Substitutions in a nanobody directed at an archaeal core-binding domain

The target is a core-binding (CB) domain-containing protein from Candidatus Bathyarchaeota archaeon: MGRAKYGYLLQDIDIKRWYENVARGSEVTADVYLRRLGAFCKHFKLKPKRLVALGEDELYNLLLDYVSALERAGRAGSYIESALKAVKSWLAHNGIEIRRRIKIRGARDTPSLTVDQNFRGMIP

The starting nanobody (VHH), numbered sequentially along the chain, is: QVQLVESGGALVQPGGSLRLSCAASGFTFSDPIIRWYRQAPGKEREWVAGMLVLVDYTSYEDSVKGRFTISRDDARNTVYLQMNSLKPEDTAVYYCNVEENGQYWGQGTQVTVSS

Here is the predicted structure of the unmutated complex.
Amino acid sequence: MGRAKYGYLLQDIDIKRWYENVARGSEVTADVYLRRLGAFCKHFKLKPKRLVALGEDELYNLLLDYVSALERAGRAGSYIESALKAVKSWLAHNGIEIRRRIKIRGARDTPSLTVDQNFRGMIP
Amino acid sequence: QVQLVESGGALVQPGGSLRLSCAASGFTFSDPIIRWYRQAPGKEREWVAGMLVLVDYTSYEDSVKGRFTISRDDARNTVYLQMNSLKPEDTAVYYCNVEENGQYWGQGTQVTVSS
Repeated sequence: MGRAKYGYLLQDIDIKRWYENVARGSEVTADVYLRRLGAFCKHFKLKPKRLVALGEDELYNLLLDYVSALERAGRAGSYIESALKAVKSWLAHNGIEIRRRIKIRGARDTPSLTVDQNFRGMIP
Repeated sequence: QVQLVESGGALVQPGGSLRLSCAASGFTFSDPIIRWYRQAPGKEREWVAGMLVLVDYTSYEDSVKGRFTISRDDARNTVYLQMNSLKPEDTAVYYCNVEENGQYWGQGTQVTVSS
């Protein structure tokens, strides 16, 4: 099963509810989001529910630090975008919105196009 | 009974430094979130800095980044806020807050930055 690495997160009922809700739109998206949320939480050694106890400014700083870490590690912008979407999706499930904008270096993509290609980037 | 006691607030000139302390007693925290807030006269209390103690992650409000440093002495069960390059805009009552199975607040310590 493609969730083997982070499937243990689904033992928490709130995580499972979030995952199942995302999966109603796309099971592929839900599996990606679970992996991205899992990787984010492993990076900081935090549980996903721990994030819910943080304020918006604290979460914004965590997200900024994660983007910087992933950029230093050479991850593609499309990966970083999906990581932010996954974490924000989990936060939104818990009633938390991050309103301040987080920028990602876009010059790392292959040529092509200008605009909506960002969502077609590499997926690990 | 958990008690938080802030100390170290004082009157200082612009450009000066202060170190605030927040000593906890009556409980040993295992995985707390520690925060400093401040409230200037006539303004709402605002978040200044935070620490996720178990994972040693620190975070700061934009206007204090690079000037303030939150730290901890595990042996003394005490948290510090080192405040450098103080500005008149930093004048406020500073509060320590600890979150672990509820929230606990100190009574605050006054910091005044003035010529």

All structures and binding effects described here come from computation, not from measurement.

Mutant 1. With S59A introduced in CDR2, the predicted affinity of the binder for the target falls sharply. In the starting design, which is the current lead, S59 hydrogen-bonds to N61 on a target helix. Alanine lacks the hydroxyl, and the mutant cannot be placed reliably on the target, suggesting that a small polar group matters here.

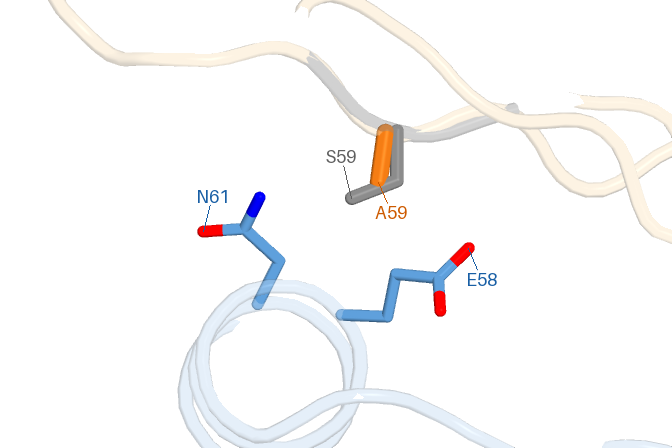
S59A laid onto the lead's pose near target E58 and N61, with the old side chain gray, the new one orange and target residues blue. Each close-up shows one of several predicted models, with close polar atoms joined by dashes; some don't hold up in repeat predictions, and the text doesn't count them.

Mutant 2. L52I in CDR2 together with E100L in CDR3 is expected to weaken binding. Binder L52 rests against target L46, and isoleucine keeps that contact while also reaching target L54. Position 100 makes no persistent contact as either glutamate or leucine. The contacts do not explain the loss, and neither substitution can be singled out.

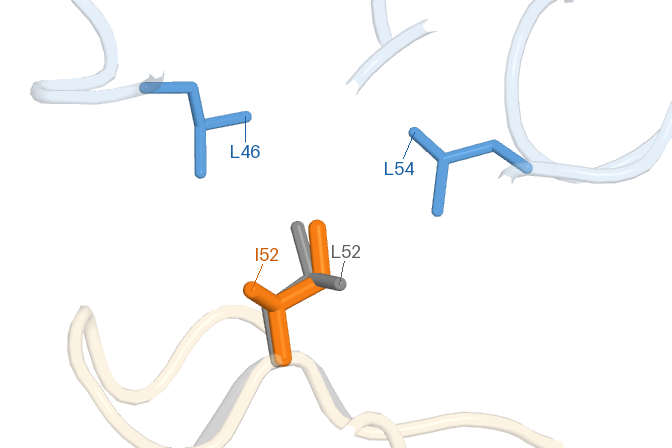
L52I with target L46 and L54.

Mutant 3. Relative to the current lead, L52M in CDR2 weakens the predicted association. Methionine extends the contact from target L46 to target L54 and L62. Touching more of this hydrophobic patch brings no benefit, perhaps because a long, flexible side chain is costlier to hold in place than leucine.

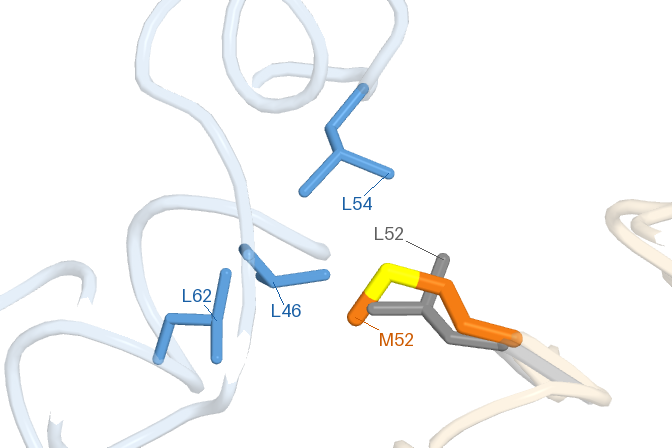
L52M with target L46, L54 and L62.

Mutant 4. Judged against the current lead, the modelled hold of the CDR1 mutant R35H is much looser. Binder R35 lies along target E58, forms a salt bridge with it and hydrogen-bonds to the backbone of target A53. Histidine makes only a hydrogen bond to E58, and the binder shifts. Being shorter and mostly uncharged, it probably cannot replace arginine opposite this carboxylate.

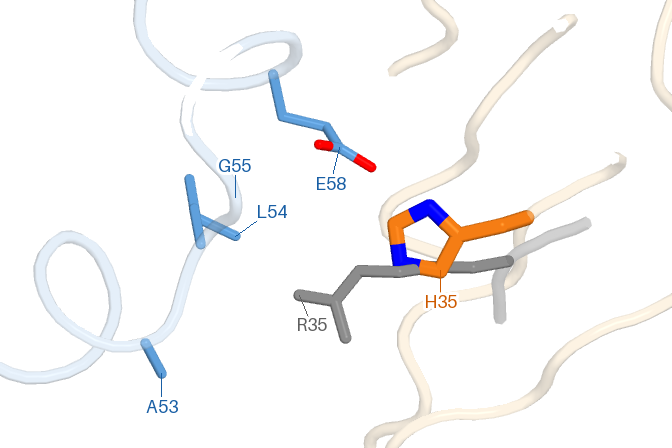
R35H with target A53, L54, G55 and E58.

Mutant 5. When G50P is introduced in CDR2, the computed affinity drops steeply. Binder G50 only grazes target E58, yet with proline no dependable binding arrangement emerges. The ring adds bulk and removes a backbone NH, so it may crowd the interface or distort the binder's own strand.

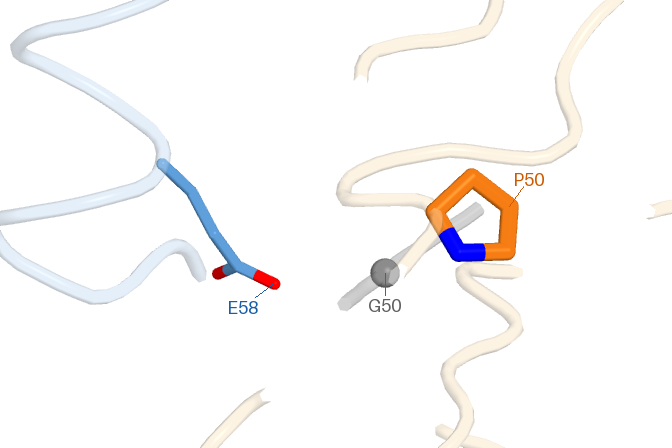
G50P with target E58.

Mutant 6. D31Y in CDR1 combined with S59I in CDR2 is expected to weaken binding greatly. In the lead, D31 engages target R50 through a salt bridge and a backbone hydrogen bond, while S59 bonds to target N61. The pair removes both the charge and the hydroxyl that serve these side-chain contacts. The mutant's placement is uncertain, and the two effects cannot be separated.

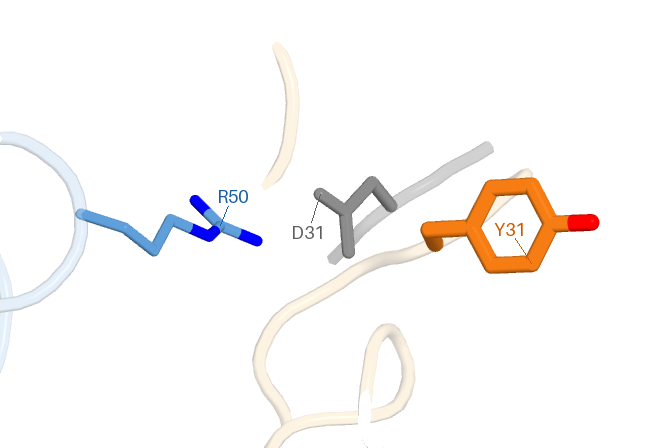
D31Y laid onto the lead's pose, with target R50.

Mutant 7. Compared with the current lead, R35I in CDR1 severely weakens the predicted association. Isoleucine can neither pair with target E58 nor donate a side-chain hydrogen bond to target A53, and no well-defined complex forms. Together with R35H, this points to a need for a long, positively charged side chain.

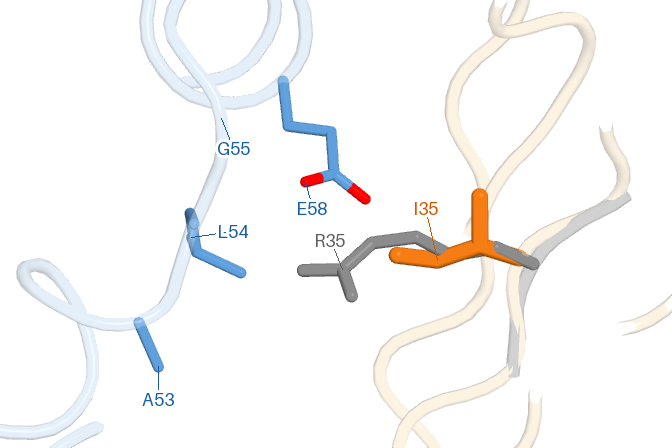
R35I laid onto the lead's pose, with target A53, L54, G55 and E58.

Mutant 8. With I33L in CDR1 and Y57M in CDR2, the modelled hold on the target is far looser than the lead's. Binder I33 lies against target R50. Binder Y57 nestles against target F44, L62 and D65, hydrogen-bonding to D65 and to the backbone of N61 and L62. The mutant has no trustworthy pose. Loss of the tyrosine's ring and hydroxyl is a plausible cause, although I33L may contribute.

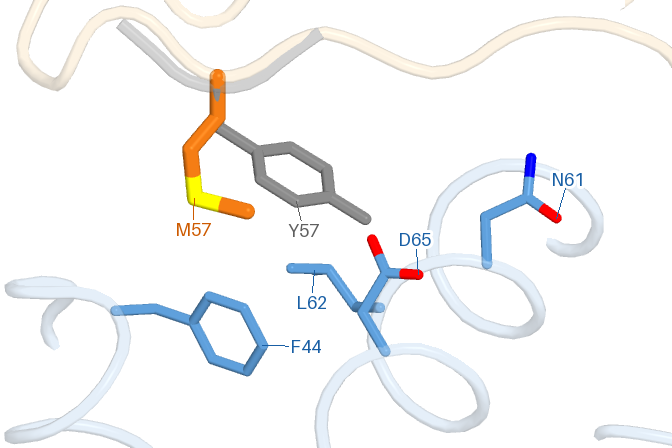
Y57M laid onto the lead's pose, with target F44, N61, L62 and D65.

Mutant 9. With Y57F introduced in CDR2, the predicted affinity falls sharply. Phenylalanine touches target N61 and L62 but loses the tyrosine's hydrogen bonds and its contacts with target F44 and D65. A new contact between binder I33 and target A53 does not compensate. Since only the hydroxyl is removed, that group appears to anchor the ring.

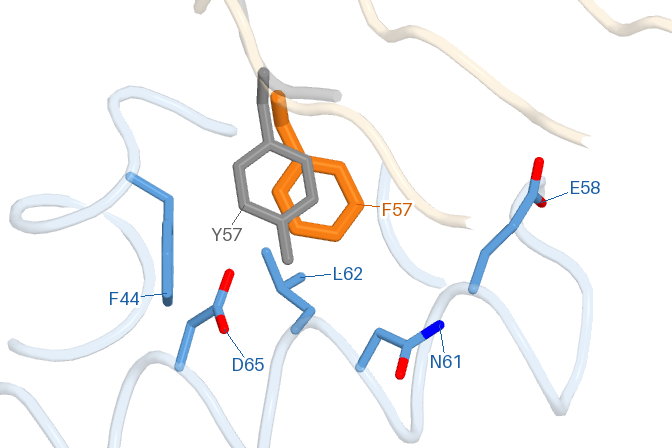
Y57F with target F44, E58, N61, L62 and D65.

Mutant 10. G50S and S59D, both in CDR2, are expected to impair binding severely. They replace the glycine that brushes target E58 and the serine that bonds to target N61, and the resulting complex is poorly defined. Serine may crowd position 50, or aspartate may be repelled by the target's acidic D57 and E58. The mutant does not distinguish these possibilities.

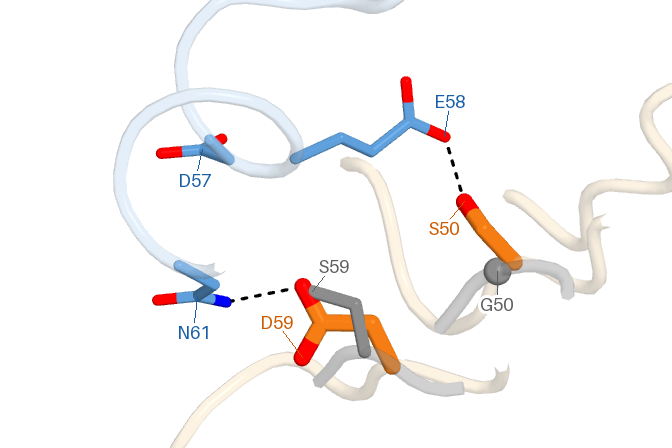
G50S and S59D with target D57, E58 and N61.

Mutant 11. Relative to the current lead, V55I in CDR2 leaves the predicted association essentially unaltered. Valine and isoleucine both sit against K45 and L46 in a target loop, so the extra carbon seems to be accommodated without adding anything useful. The starting design remains the lead.

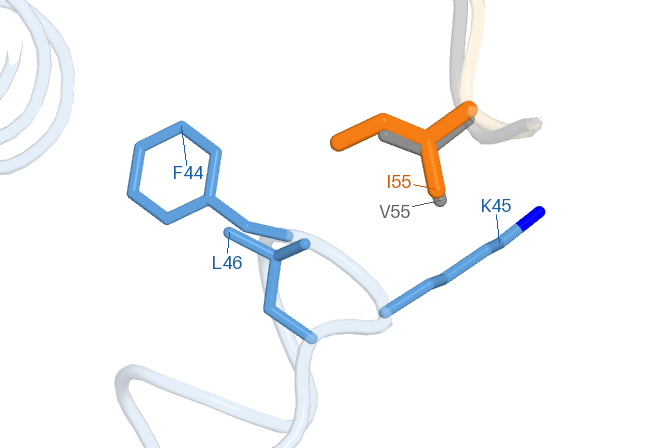
V55I with target F44, K45 and L46.

Mutant 12. Judged against the current lead, the mutant carrying P32A in CDR1 and E100L in CDR3 has a firmer modelled hold. Position 32 only skims target R50 before and after, and binder L100 now brushes it too. Elsewhere, binder I33 gains target L46 and L54, binder L52 gains target F44, and binder V55 loses target L46. Removing proline may let CDR1 settle onto the hydrophobic patch, but neither substitution is tested alone. Both are carried forward in the new lead.

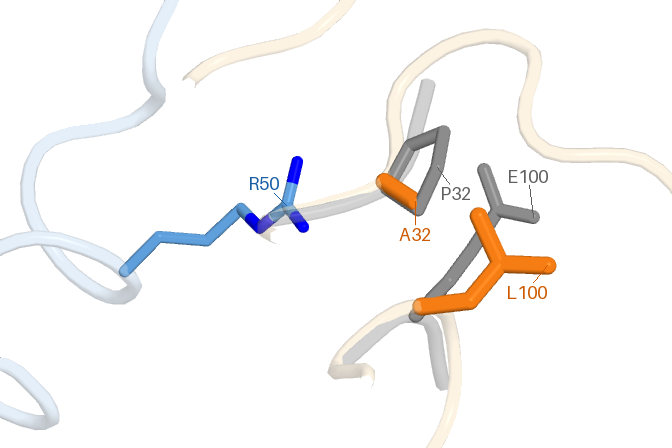
P32A and E100L with target R50, the previous binder laid onto the new pose.

Mutant 13. With A32W in CDR1 and Y57L in CDR2 introduced, the computed affinity drops far below the lead's. Tryptophan adds bulk where alanine just reaches target R50, and leucine cannot reproduce the tyrosine's hydrogen bonds to target N61 and D65. No reliable pose is found. The result agrees with the earlier losses at position 57 and says little about A32W itself.

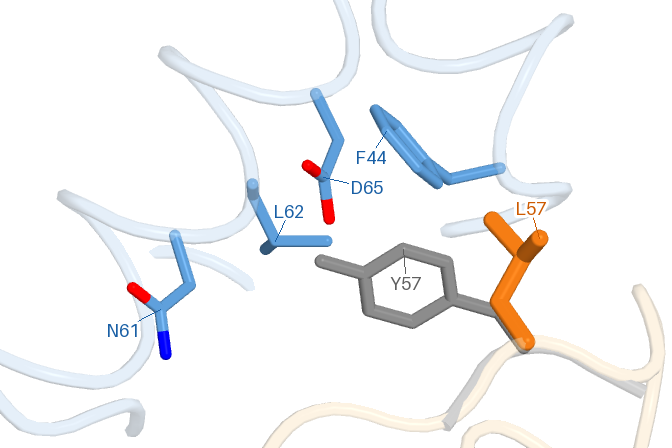
Y57L laid onto the lead's pose, with target F44, N61, L62 and D65.

Mutant 14. L52N in CDR2 together with E99L in CDR3 is expected to weaken binding greatly. In the lead, L52 lies against target F44 and L46, and E99 makes a salt bridge and a backbone hydrogen bond with target R50. The mutant puts an amide against a hydrophobic surface and removes a charge pair. Its position on the target is unresolved, and either change could be responsible.

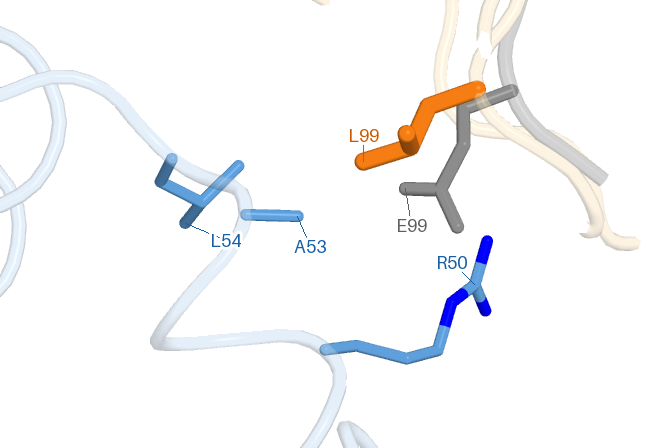
E99L laid onto the lead's pose, with target R50, A53 and L54.

Mutant 15. Relative to the current lead, E99L alone strengthens the predicted association. Leucine gives up the salt bridge with target R50, keeps the backbone hydrogen bond and gains contact with target A53. Binder D31 also loses its salt bridge to R50, and binder R35 its hydrogen bond to A53. Nonpolar contact here seems to outweigh these losses, perhaps because exposed charge pairs compete with water. The result also implicates L52N in mutant 14. E99L is retained in the new lead.

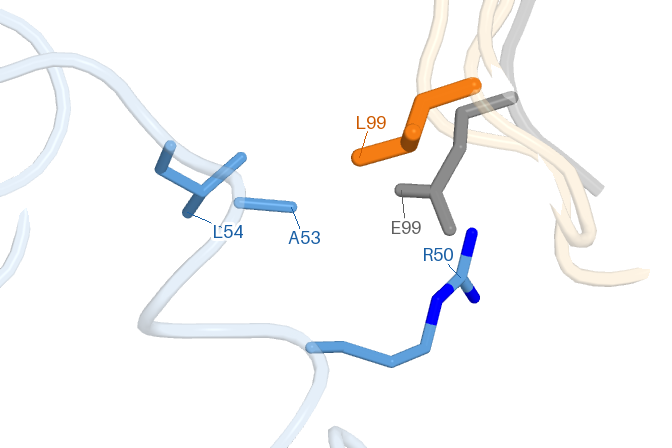
E99L with target R50, A53 and L54.

Mutant 16. Against the current lead, the modelled hold of the mutant with I33V in CDR1 and L99E in CDR3 is much looser. Binder I33 spans target L46, R50 and L54, and binder L99 covers target A53. The mutant cannot be positioned with confidence. Because L99E merely restores the glutamate of mutant 12, I33V probably accounts for much of the loss, with valine too short to fill the same space.

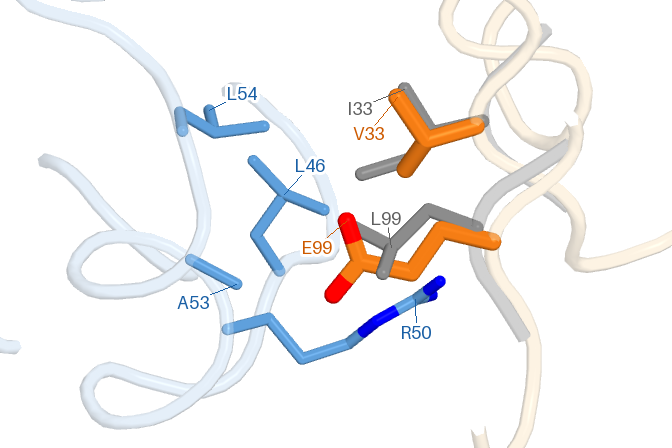
I33V and L99E laid onto the lead's pose, with target L46, R50, A53 and L54.

Mutant 17. When Y57F is introduced into CDR2 of the present lead, the predicted affinity again falls steeply. The binder adopts a different pose, in which phenylalanine lies against target R50, A53 and L54, away from the tyrosine's site at target F44, N61, L62 and D65. The hydroxyl thus appears to help fix the orientation of the whole binder.

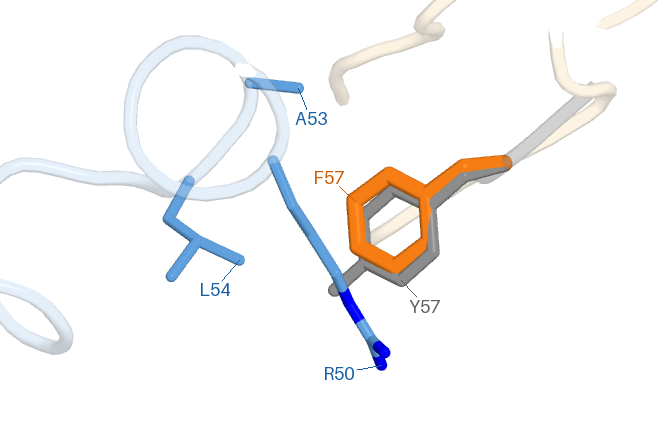
Y57F with target R50, A53 and L54, the previous binder laid onto the new pose.

Mutant 18. I34L in CDR1 combined with L52V in CDR2 is expected to weaken binding markedly. Binder I34 has no lasting contact with the target, whereas binder L52 meets target F44 and L46. No convincing complex results. Valine may fall short of that patch, or I34L may disturb the binder's own packing, and the two are not separated.

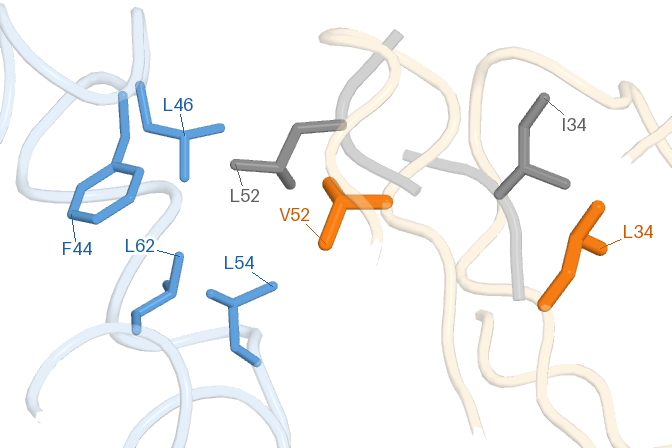
I34L and L52V with target F44, L46, L54 and L62.

Mutant 19. Relative to the current lead, L99D in CDR3 weakens the predicted association. Aspartate keeps the backbone hydrogen bond to target R50 and forms a salt bridge with it, but loses the contact with target A53. Both acidic residues tried here fare worse than leucine, supporting the inference that nonpolar contact is worth more than the charge pair.

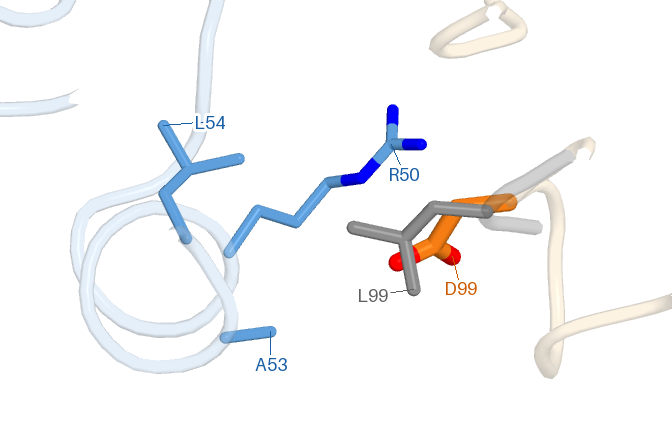
L99D with target R50, A53 and L54.

The best design overall is mutant 15, which carries P32A, E99L and E100L. It is predicted to bind far better than the starting design, and its interface is modelled with confidence.

Its sequence is: QVQLVESGGALVQPGGSLRLSCAASGFTFSDAIIRWYRQAPGKEREWVAGMLVLVDYTSYEDSVKGRFTISRDDARNTVYLQMNSLKPEDTAVYYCNVLLNGQYWGQGTQVTVSS

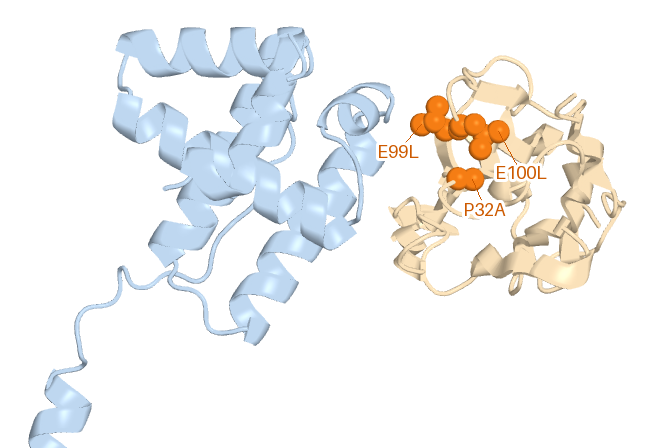
The final complex, with the target pale blue, the binder pale orange and the side chains that differ from the start shown as orange spheres.

Against this target, the predictions favor a few precise polar anchors around a closely fitted hydrophobic patch. The clearest anchors are binder Y57, whose hydroxyl and ring suit the site formed by target F44, N61, L62 and D65, and binder R35, which pairs with target E58. Small, polar serine is preferred at binder position 59, beside target N61. The framework also contributes, although it is not varied here: binder W47 lies on target D57 and E58, the backbone of binder Y60 bonds to target N61, and binder D62 pairs with target R100.

For the hydrophobic patch, the predictions favor isoleucine at binder position 33, against target L46 and L54, and leucine at position 52, against target F44 and L46. Position 55 accepts valine or isoleucine near target K45. Leucine is preferred at position 99, where it covers target A53 while the backbone at positions 31 and 99 bonds to target R50. A32 and L100 are supported only as a pair.

The predictions argue against removing the Y57 hydroxyl, the R35 charge or the S59 hydroxyl, and against proline in place of binder G50. They also disfavor shortening I33, replacing L52 with a longer or polar side chain, and placing an acid at position 99 merely because target R50 is nearby.